Designing an antibody Fv against a PqqD family protein

The target, a PqqD family protein from [Ruminococcus] lactaris: MKIKEGYILDEIGDQKVAISLKCGENDFSEMIKLNEIGAFLWEKLSEDIEEEKLVEAVTEAYDIDSATARKDIRSFTETLEKNGILER

The starting antibody Fv: VH: QVQLQQSGPRLVRPSQTLSLTCAISGDSIENSDHSWSWIRQSPSRGLEWLGRTEVYLLQINKYAVSVESRITVNPDTSRNQFTLQLNSVTPEDTALYYCARRVELLPHEEPQEYWGQGTLVTVSS VL: QSALTQPASVSGSPGQSITISCTGTSSDGGRLDKVHWYQQHPDKAPKVLLYEVSKRPSGVSSRFSGSKSGNTASLTISGLQAEDQADYHCQSYGRNGIEVFGGGTKLTVL

Predicted starting complex, target first:
């Protein structure tokens, strides 16, 4: 699974954001604010990655258990899929 | 127990802005992986989804095409609430407005939806 | 027009079974694996009846069941009771995450 083409990860002030690059659309509301974990997940999902590898990456980078990491990853990826941002 | 409490005016003049607030108790908009929606209902149109905000890990707002030029849904994490602003209202915007925490498609969790009490908003001179 | 089409009304007698359809349009019709069903009694907010086509929350009678075939999701109510008289709404998602409700179906128990 990975994030579809057309987004860049950036930072405005201290705020991590994902910005849509879709030309020819009126996408001024396509700035997605990300918290620290959200930005980490976004960056890992810029390349095709399996859920289990993503869980491993989170548990290695943060002091949280696999069950909590998996819940957050599933919430994040379901939100991306619901909003048409994620490729399975 | 999660409760959604609505507030705002019940009469709005044409061309003005309709503003409603949904206060959340028993849950946290900032730290909850749920989506927070505004839905309205009228006899002629039935249920009509207006928009939602999602704020956990990432913030995404989505709006119905029919109102996207006039609507804003804002989370207010400091007050644990979210708002609806609908600009340039007409009598066609007369409806019963609901806020809701909607069902999520997460595994291993039974969905729990919570709806506010509803606010009947009349748009009239 | 809603991208989800429901019959405006259905009726049945106590003890019978009825089915309410929810049909998507050809372009997308919403995500049929994500169809939710709501029951709404007069002067009350809608309540989740079924989610993800056929899943039933705790406290919802097994008389309510859901299915899908092709571009149509169906809600079946078996053993009709007077309290089942209500409005029923289907809801799903478009490709871009826009939510769509069906037009609603008024169920009359005769």
């Amino acid at each position: 699974m990975k994030i579809k083409e057309g987004y860049i990860l950036d930072e405005i002030g201290d705020q991590k954001v994902a910005i849509s690059l879709k030309c020819g659309e009126n996408d001024f509301s396509e700035m997605i604010k990300l918290n620290e974990i959200g930005a980490f997940l976004w960056e890992k999902l810029s390349e095709d990655i399996e859920e289990e590898k993503l869980v491993e990456a989170v548990t290695e980078a943060y002091d949280i258990d696999s069950a909590t990491a998996r819940k957050d990853i599933r919430s994040f990826t379901e939100t991306l899929e619901k909003n048409g941002i994620l490729e399975r | 127990q999660v409760q959604l409490q609505q507030s705002g005016p019940r009469l709005v003049r044409p061309s003005q802005t309709l503003s409603l607030t949904c206060a959340i108790s028993g849950d946290s908009i900032e730290n909850s992986d749920h989506s927070w929606s505004w839905i309205r209902q009228s006899p002629s149109r039935g249920l009509e989804w207006l928009g939602r905000t999602e704020v956990y890990l990432l913030q995404i707002n989505k709006y119905a095409v029919s109102v996207e030029s006039r609507i804003t849904v804002n989370p207010d994490t400091s007050r644990n609430q979210f708002t609806l602003q609908l600009n340039s209202v007409t009598p066609e915007d007369t409806a019963l407005y609901y806020c809701a925490r909607r069902v999520e498609l997460l595994p291993h969790e039974e969905p729990q939806e919570y709806w506010g009490q509803g606010t009947l908003v009349t748009v009239s001179s | 027009q809603s991208a989800l089409t429901q019959p405006a009304s259905v009726s049945g007698s106590p003890g019978q079974s009825i089915t309410i359809s929810c049909t998507g349009t050809s372009s997308d019709g919403g995500r049929l694996d994500k169809v939710h069903w709501y029951q709404q009694h007069p002067d009350k907010a809608p309540k989740v009846l079924l989610y993800e086509v056929s899943k039933r929350p705790s406290g919802v009678s097994s008389r309510f069941s859901g299915s899908k075939s092709g571009n149509t999701a169906s809600l079946t109510i078996s053993g009709l009771q007077a309290e089942d008289q209500a409005d029923y709404h289907c809801q799903s998602y478009g490709r871009n995450g826009i939510e769509v409700f069906g037009g609603g179906t008024k169920l009359t128990v005769l």

Binder residues are marked HC (heavy chain) or LC (light chain) and numbered sequentially along each chain; unmarked residues belong to the target. All structures and binding effects here are predicted by computation, and none is measured.

The HC CDR-H2 loop covers most of the site. Its backbone hydrogen-bonds to Lys33 and Asn35, while HC Leu57, HC Leu58 and HC Ile60 rest on a largely hydrophobic patch that includes Ile32, Leu34, Ile37, Phe76 and Thr79. Nearby, at the end of a target helix, Lys82 and Asn83 offer polar contacts. The starting Fv is our first lead, and each round modifies the current lead.

1. Can you tell me whether proline in place of HC Arg52, with threonine in place of HC Pro107, makes a weaker binder? Result: Yes, a far weaker one is predicted, and the current lead stays. HC Arg52 lies against Lys82, despite their like charges, and hydrogen-bonds to Asn83. Proline does neither, and HC Glu54 also loses its bond to Asn83. HC position 107 has no stable contact either way, so a proline disturbing CDR-H2 is the likelier cause.

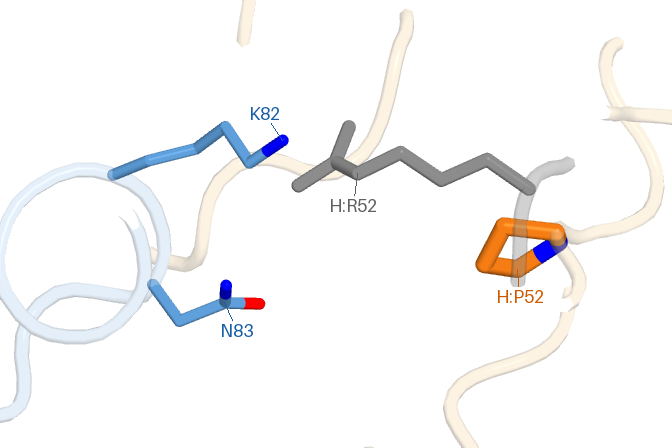
Proline in place of HC Arg52 near Lys82 and Asn83, with the old side chain gray, the new one orange and target residues blue. Only one of the repeated predictions is pictured each time, with dashes for its possible hydrogen bonds; the text counts only contacts that most of the models share.

2. True or false: glycine in place of HC Ser35, phenylalanine in place of HC Leu58 and serine in place of LC Arg31 would cost some binding? Result: True, predicted binding falls, and the set is dropped. The phenylalanine meets the same residues as leucine: Ile32, Leu34, Phe76 and Thr79. However, HC Leu57 leaves Ile37 and HC Tyr56 shifts its packing from Asp72 to Ser75, perhaps to accommodate the ring. The glycine gives up a faint contact with Lys82, and LC position 31 has no lasting contact before or after.

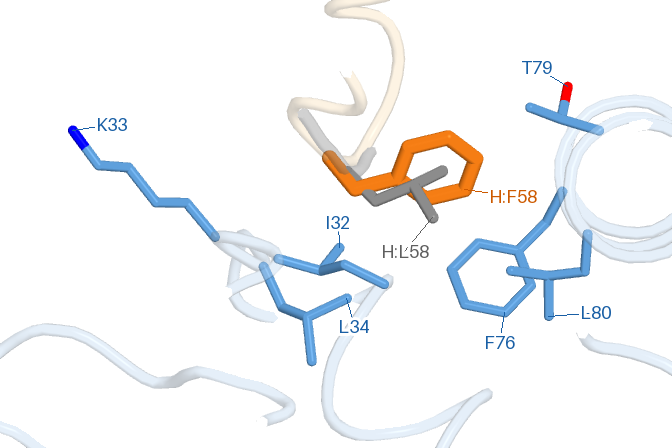
Phenylalanine in place of HC Leu58, among Ile32, Leu34, Phe76 and Thr79.

3. Should histidine in place of HC Leu57, with leucine in place of HC Ile60, count as a gain-of-binding variant? Result: No, it is predicted to lose binding and is set aside. Histidine keeps the backbone bond to Asn35 and adds another hydrogen bond there, but loses Asp72. HC Leu60 still touches Ile32 and Asn83. Between them, HC Leu58 comes away from Ile32 and Leu34, suggesting that the new polar contact cannot repay the lost hydrophobic packing.

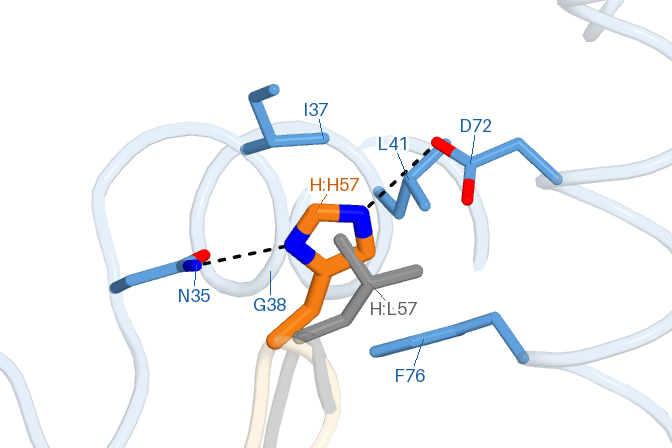
Histidine in place of HC Leu57, with Asn35, Ile37, Asp72 and Phe76.

4. Is glutamate in place of HC Gln59, with glycine in place of HC His108 and alanine in place of LC Pro57, an upgrade over the current lead? Result: No, the prediction is a sideways move, so the lead stands. Glutamate keeps the backbone bond to Lys33 and now rests against that oppositely charged residue, while HC Leu58 loses Thr79. These small effects may cancel. The other two positions make no consistent contact with the target.

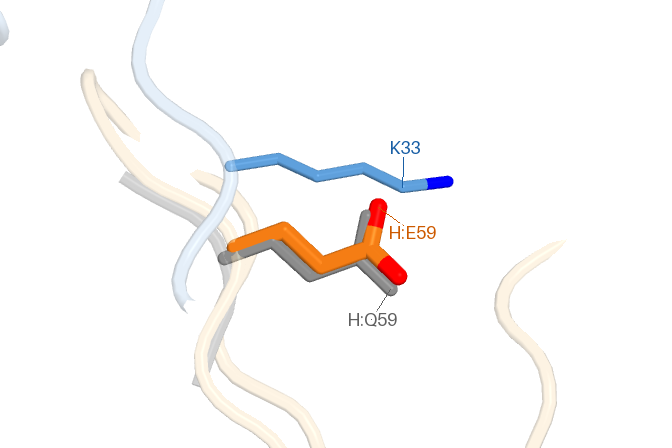
Glutamate in place of HC Gln59, beside Lys33.

5. If the binder carried glutamine in place of HC Glu54 and arginine in place of LC Asn96, would binding get stronger? Result: No, it is expected to weaken greatly, and neither is kept. Neutral glutamine gives up the salt bridge to Lys82 and the hydrogen bond to Asn83, bonding to Thr79 instead. LC Arg96, like the asparagine, only grazes the target, but brings positive charge near Lys82. Both substitutions plausibly worsen the charge match.

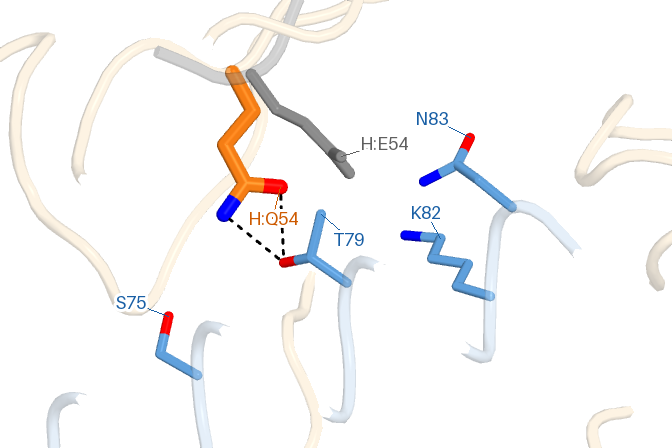
Glutamine in place of HC Glu54, with Thr79, Lys82 and Asn83.

6. Suppose someone put tyrosine in place of HC Leu57 and aspartate in place of LC Gly97. Would that be an upgrade? Result: No, a large predicted downgrade, and the lead is unchanged. The original residues make backbone hydrogen bonds to Asn35 and Lys82, respectively. The variant cannot be placed reliably on the target, so its contacts are unknown. Larger side chains may crowd spots where the backbones must come close.

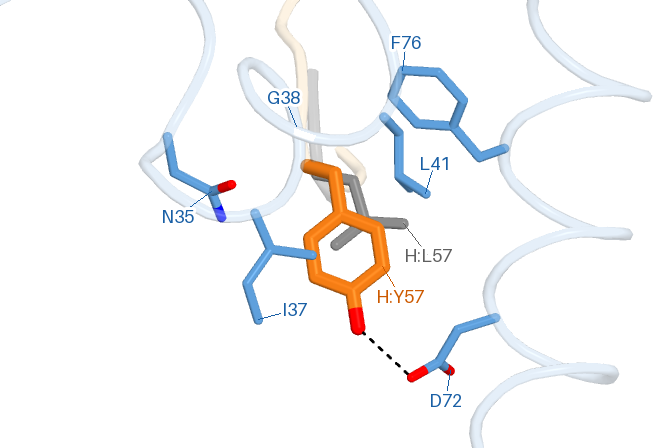
Tyrosine in place of HC Leu57, with Asn35, Ile37, Asp72 and Phe76.

7. Would you say that glutamine in place of both HC Arg52 and HC Glu54 makes a weaker binder? Result: Yes, weaker as modelled, so we keep the current lead. Both hydrogen bonds to Asn83 and the salt bridge to Lys82 disappear, and HC Gln54 again turns to Thr79. The penalty is milder than in round 5, possibly because removing the arginine also relieves repulsion with Lys82.

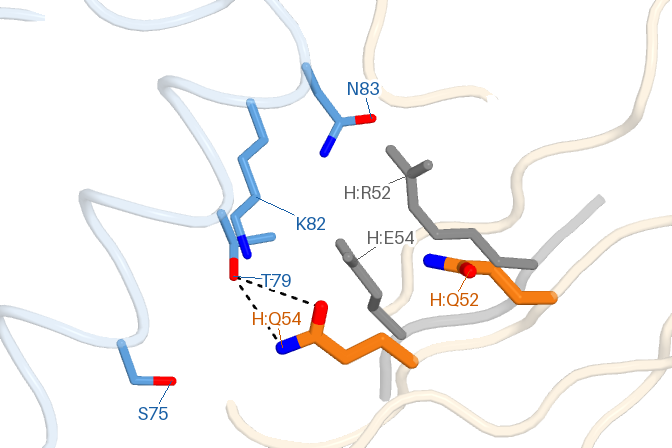
Glutamine in place of both HC Glu54 and HC Arg52, near Thr79, Lys82 and Asn83.

8. True or false: tyrosine in place of HC Gln59 and arginine in place of LC Gly97 would cost binding? Result: True, the computed loss is large, and both are discarded. In the current lead, these positions bond to the backbones of Lys33 and Lys82. No trustworthy arrangement emerges for the variant. Replacing LC Gly97 is common to this round and round 6, which hints at little room there, although neither round isolates it.

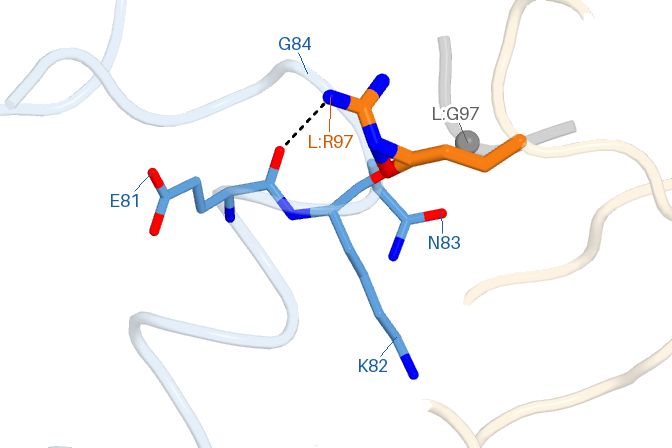
Arginine in place of LC Gly97, near Glu81, Lys82, Asn83 and Gly84.

9. Should glutamine in place of HC Glu54, tyrosine in place of LC Arg95 and glycine in place of LC Asn96 be considered a gain of binding? Result: No, predicted binding drops sharply, and the lead holds. The LC substitutions remove only glancing contacts with Gly84 and Lys82. HC Gln54 once more trades Lys82 and Asn83 for Thr79. Losses with different companion substitutions suggest that the glutamate matters.

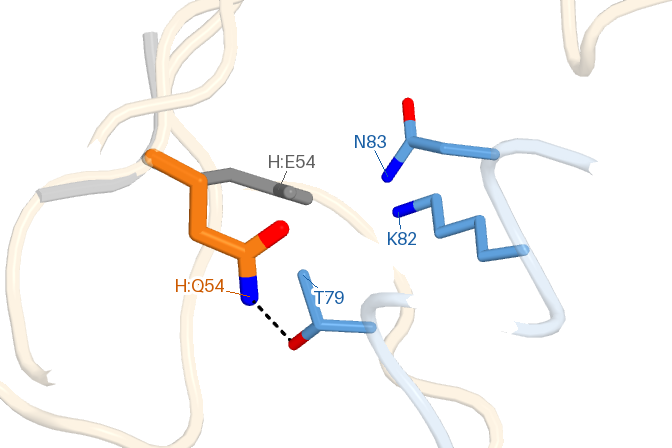
Glutamine in place of HC Glu54, beside Thr79, Lys82 and Asn83.

10. Is phenylalanine in place of HC Tyr56, with glutamate in place of HC Gln59, an upgrade over the current lead? Result: Yes, a predicted upgrade, and both are carried forward. Without its hydroxyl, the ring loses a hydrogen bond to Asp72 but lies against both Asp72 and Ser75. HC Glu59 adds packing with Lys33 and HC Glu54 with Thr79, while HC Leu57 leaves Asp72 and HC Leu58 leaves Thr79. Since round 4 included HC Glu59 without a gain, phenylalanine may be responsible, though the other substitutions there blur the comparison.

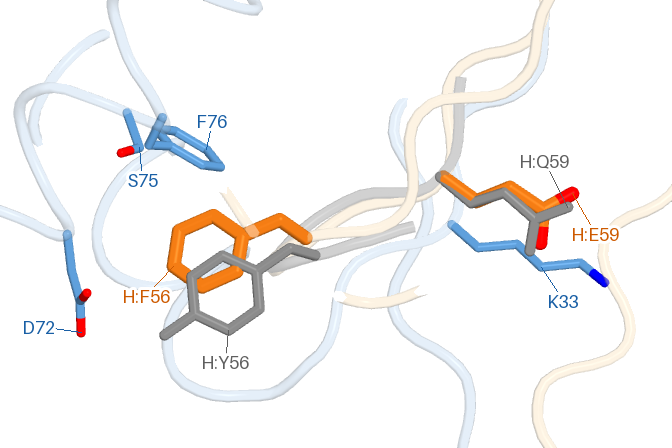
Phenylalanine in place of HC Tyr56 and glutamate in place of HC Gln59, with Lys33, Asp72 and Ser75.

11. If the binder carried valine in place of HC Leu57, tyrosine in place of HC Glu59 and histidine in place of LC Arg95, would binding strengthen? Result: No, it is predicted to weaken severely, and none is retained. The complex is too uncertain to read. LC Arg95 has no firm contact in the lead, so suspicion falls on the HC pair: shorter valine may fit Ile37 and Phe76 poorly, and tyrosine may upset the backbone pairing with Lys33.

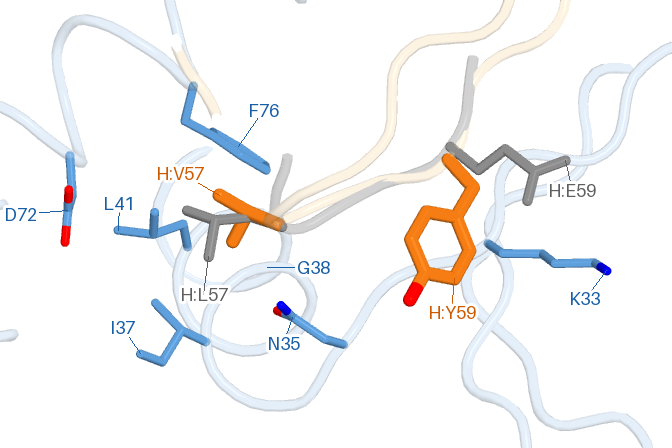
Valine in place of HC Leu57 and tyrosine in place of HC Glu59, with Lys33, Asn35, Ile37 and Phe76.

12. Suppose we had proline in place of HC Ser32, leucine in place of HC Phe56 and tryptophan in place of HC Ile60. Would that be an upgrade? Result: No, a steep computed downgrade, so the lead remains. In the lead, HC Ser32 brushes Ser75, HC Phe56 covers Asp72 and Ser75, and HC Ile60 sits against Ile32 and Asn83. Tryptophan may be too bulky there, but without a dependable model of the complex we cannot assign blame.

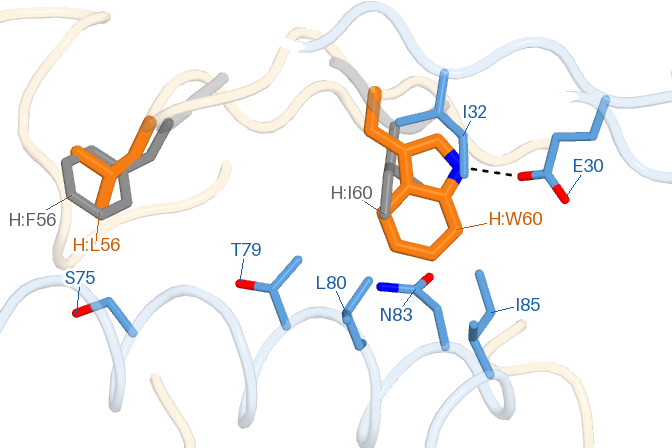
Tryptophan in place of HC Ile60 and leucine in place of HC Phe56, with Ile32, Ser75, Thr79 and Asn83.

13. Might asparagine in place of HC Leu58, with serine in place of HC Ile60, make a weaker binder? Result: Yes, much weaker by prediction, and the pair is dropped. The Fv settles in a different position, with HC Asn58 hydrogen-bonding to Asn35 and HC Ser60 to Asp72. Their former packing against Ile32, Leu34 and Asn83 is gone. Small polar side chains seem unable to hold the loop on this hydrophobic patch.

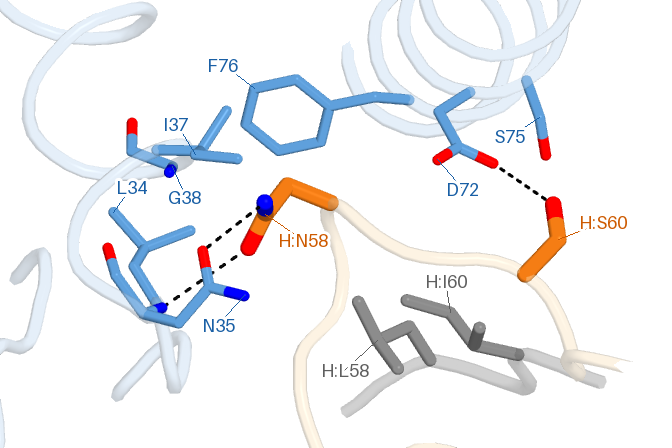
Asparagine in place of HC Leu58 and serine in place of HC Ile60, near Asn35, Asp72 and Phe76, with the old binder overlaid on the new pose.

14. True or false: arginine in place of HC Asp33 and tyrosine in place of HC Leu58 would cost binding? Result: False; predicted binding improves, and this becomes the current lead. Tyrosine gives up Ile32 and Leu34 but keeps Phe76, and both touches and hydrogen-bonds to Thr79. That bond, which phenylalanine's ring cannot make in round 2, may explain the gain. HC Arg33 trades a faint contact with Ser75 for a position near like-charged Lys71, which offers no obvious benefit, though the two effects are not separated.

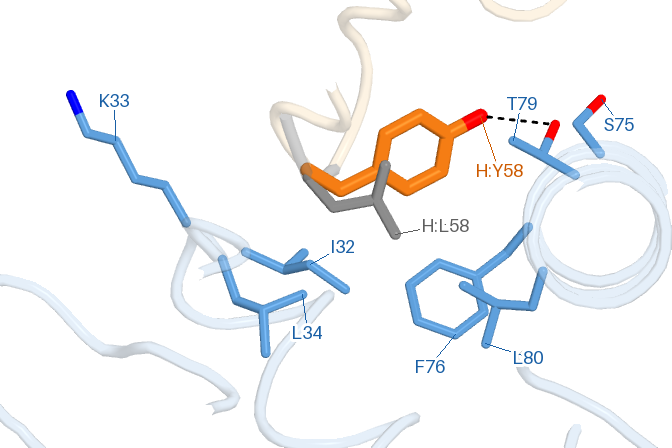
Tyrosine in place of HC Leu58, among Ile32, Leu34, Phe76 and Thr79.

15. Should glycine in place of HC Ser32, leucine in place of LC Gly94 and serine in place of LC Arg95 count as a gain-of-binding variant? Result: Yes, it gains predicted binding, and all three join the current lead. HC Gly32 skims Ser75 as serine does, LC Leu94 has no stable contact, and LC Ser95 just reaches Gly84. These contacts explain little. Neighbouring LC Tyr93 recovers its packing against Lys82, so the benefit may come through loop shape.

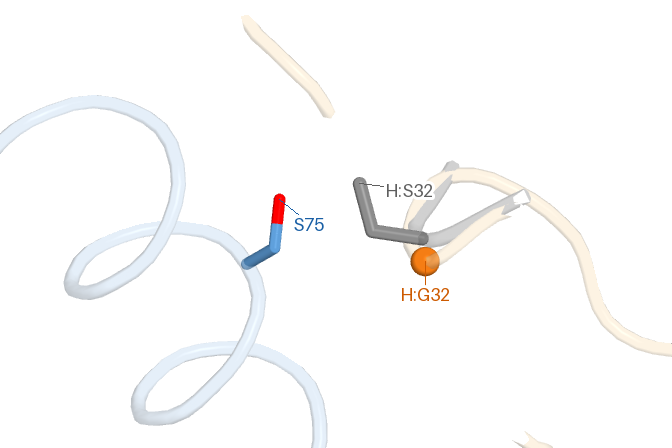
Glycine in place of HC Ser32, near Ser75.

16. Is asparagine in place of HC His34, with glycine in place of HC Leu105, an upgrade over the current lead? Result: No, predicted binding is about the same, and neither is adopted. HC position 34 makes no lasting contact, and HC position 105 only grazes Glu78 before and after. LC Gly97 loses its backbone bond to Lys82 without evident cost, so that bond alone probably does not explain rounds 6 and 8.

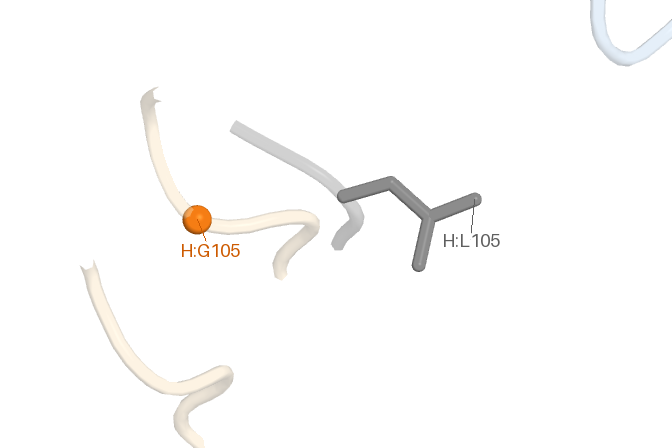
Glycine in place of HC Leu105, with the old binder overlaid on the new pose and no target residue near enough to draw.

The best design combines the substitutions of rounds 10, 14 and 15 and is predicted to bind far better than the start, with a confidently modelled interface.

Its sequence: VH: QVQLQQSGPRLVRPSQTLSLTCAISGDSIENGRHSWSWIRQSPSRGLEWLGRTEVFLYEINKYAVSVESRITVNPDTSRNQFTLQLNSVTPEDTALYYCARRVELLPHEEPQEYWGQGTLVTVSS VL: QSALTQPASVSGSPGQSITISCTGTSSDGGRLDKVHWYQQHPDKAPKVLLYEVSKRPSGVSSRFSGSKSGNTASLTISGLQAEDQADYHCQSYLSNGIEVFGGGTKLTVL

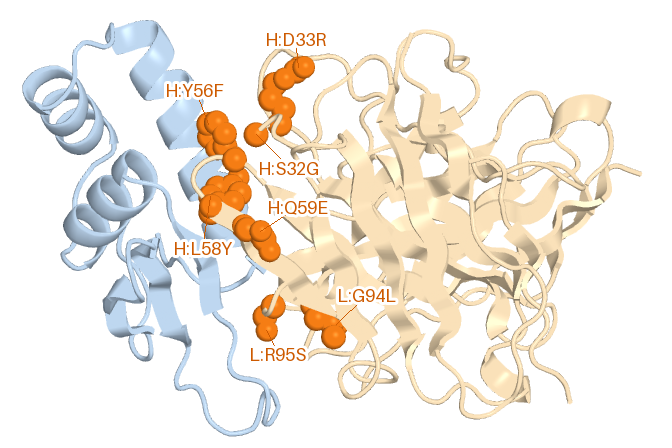
The whole final complex, with the target pale blue, the binder pale orange and side chains that differ from the start as orange spheres.

What, then, does this target want? The predictions favor a CDR-H2 that pairs its backbone with Lys33 and Asn35 and covers the adjacent patch. That means phenylalanine at HC 56 against Asp72 and Ser75, leucine at HC 57 against Ile37 and Phe76, tyrosine at HC 58 to meet Phe76 and bond to Thr79, and isoleucine at HC 60 against Ile32. HC 59 accepts glutamate or glutamine.

At Lys82 and Asn83, they favor negative charge and hydrogen bonding. HC Glu54 forms a salt bridge with Lys82, joined in the final model by HC Glu104, while HC Arg52 bonds to Asn83 and LC Tyr93 and LC Gly97 contact the lysine. Although substitutions are only tried in groups, the predictions argue against neutralizing HC Glu54, putting proline at HC 52 or tyrosine at HC 59, replacing HC Leu57, enlarging LC Gly97, or making HC 58 and HC 60 small and polar.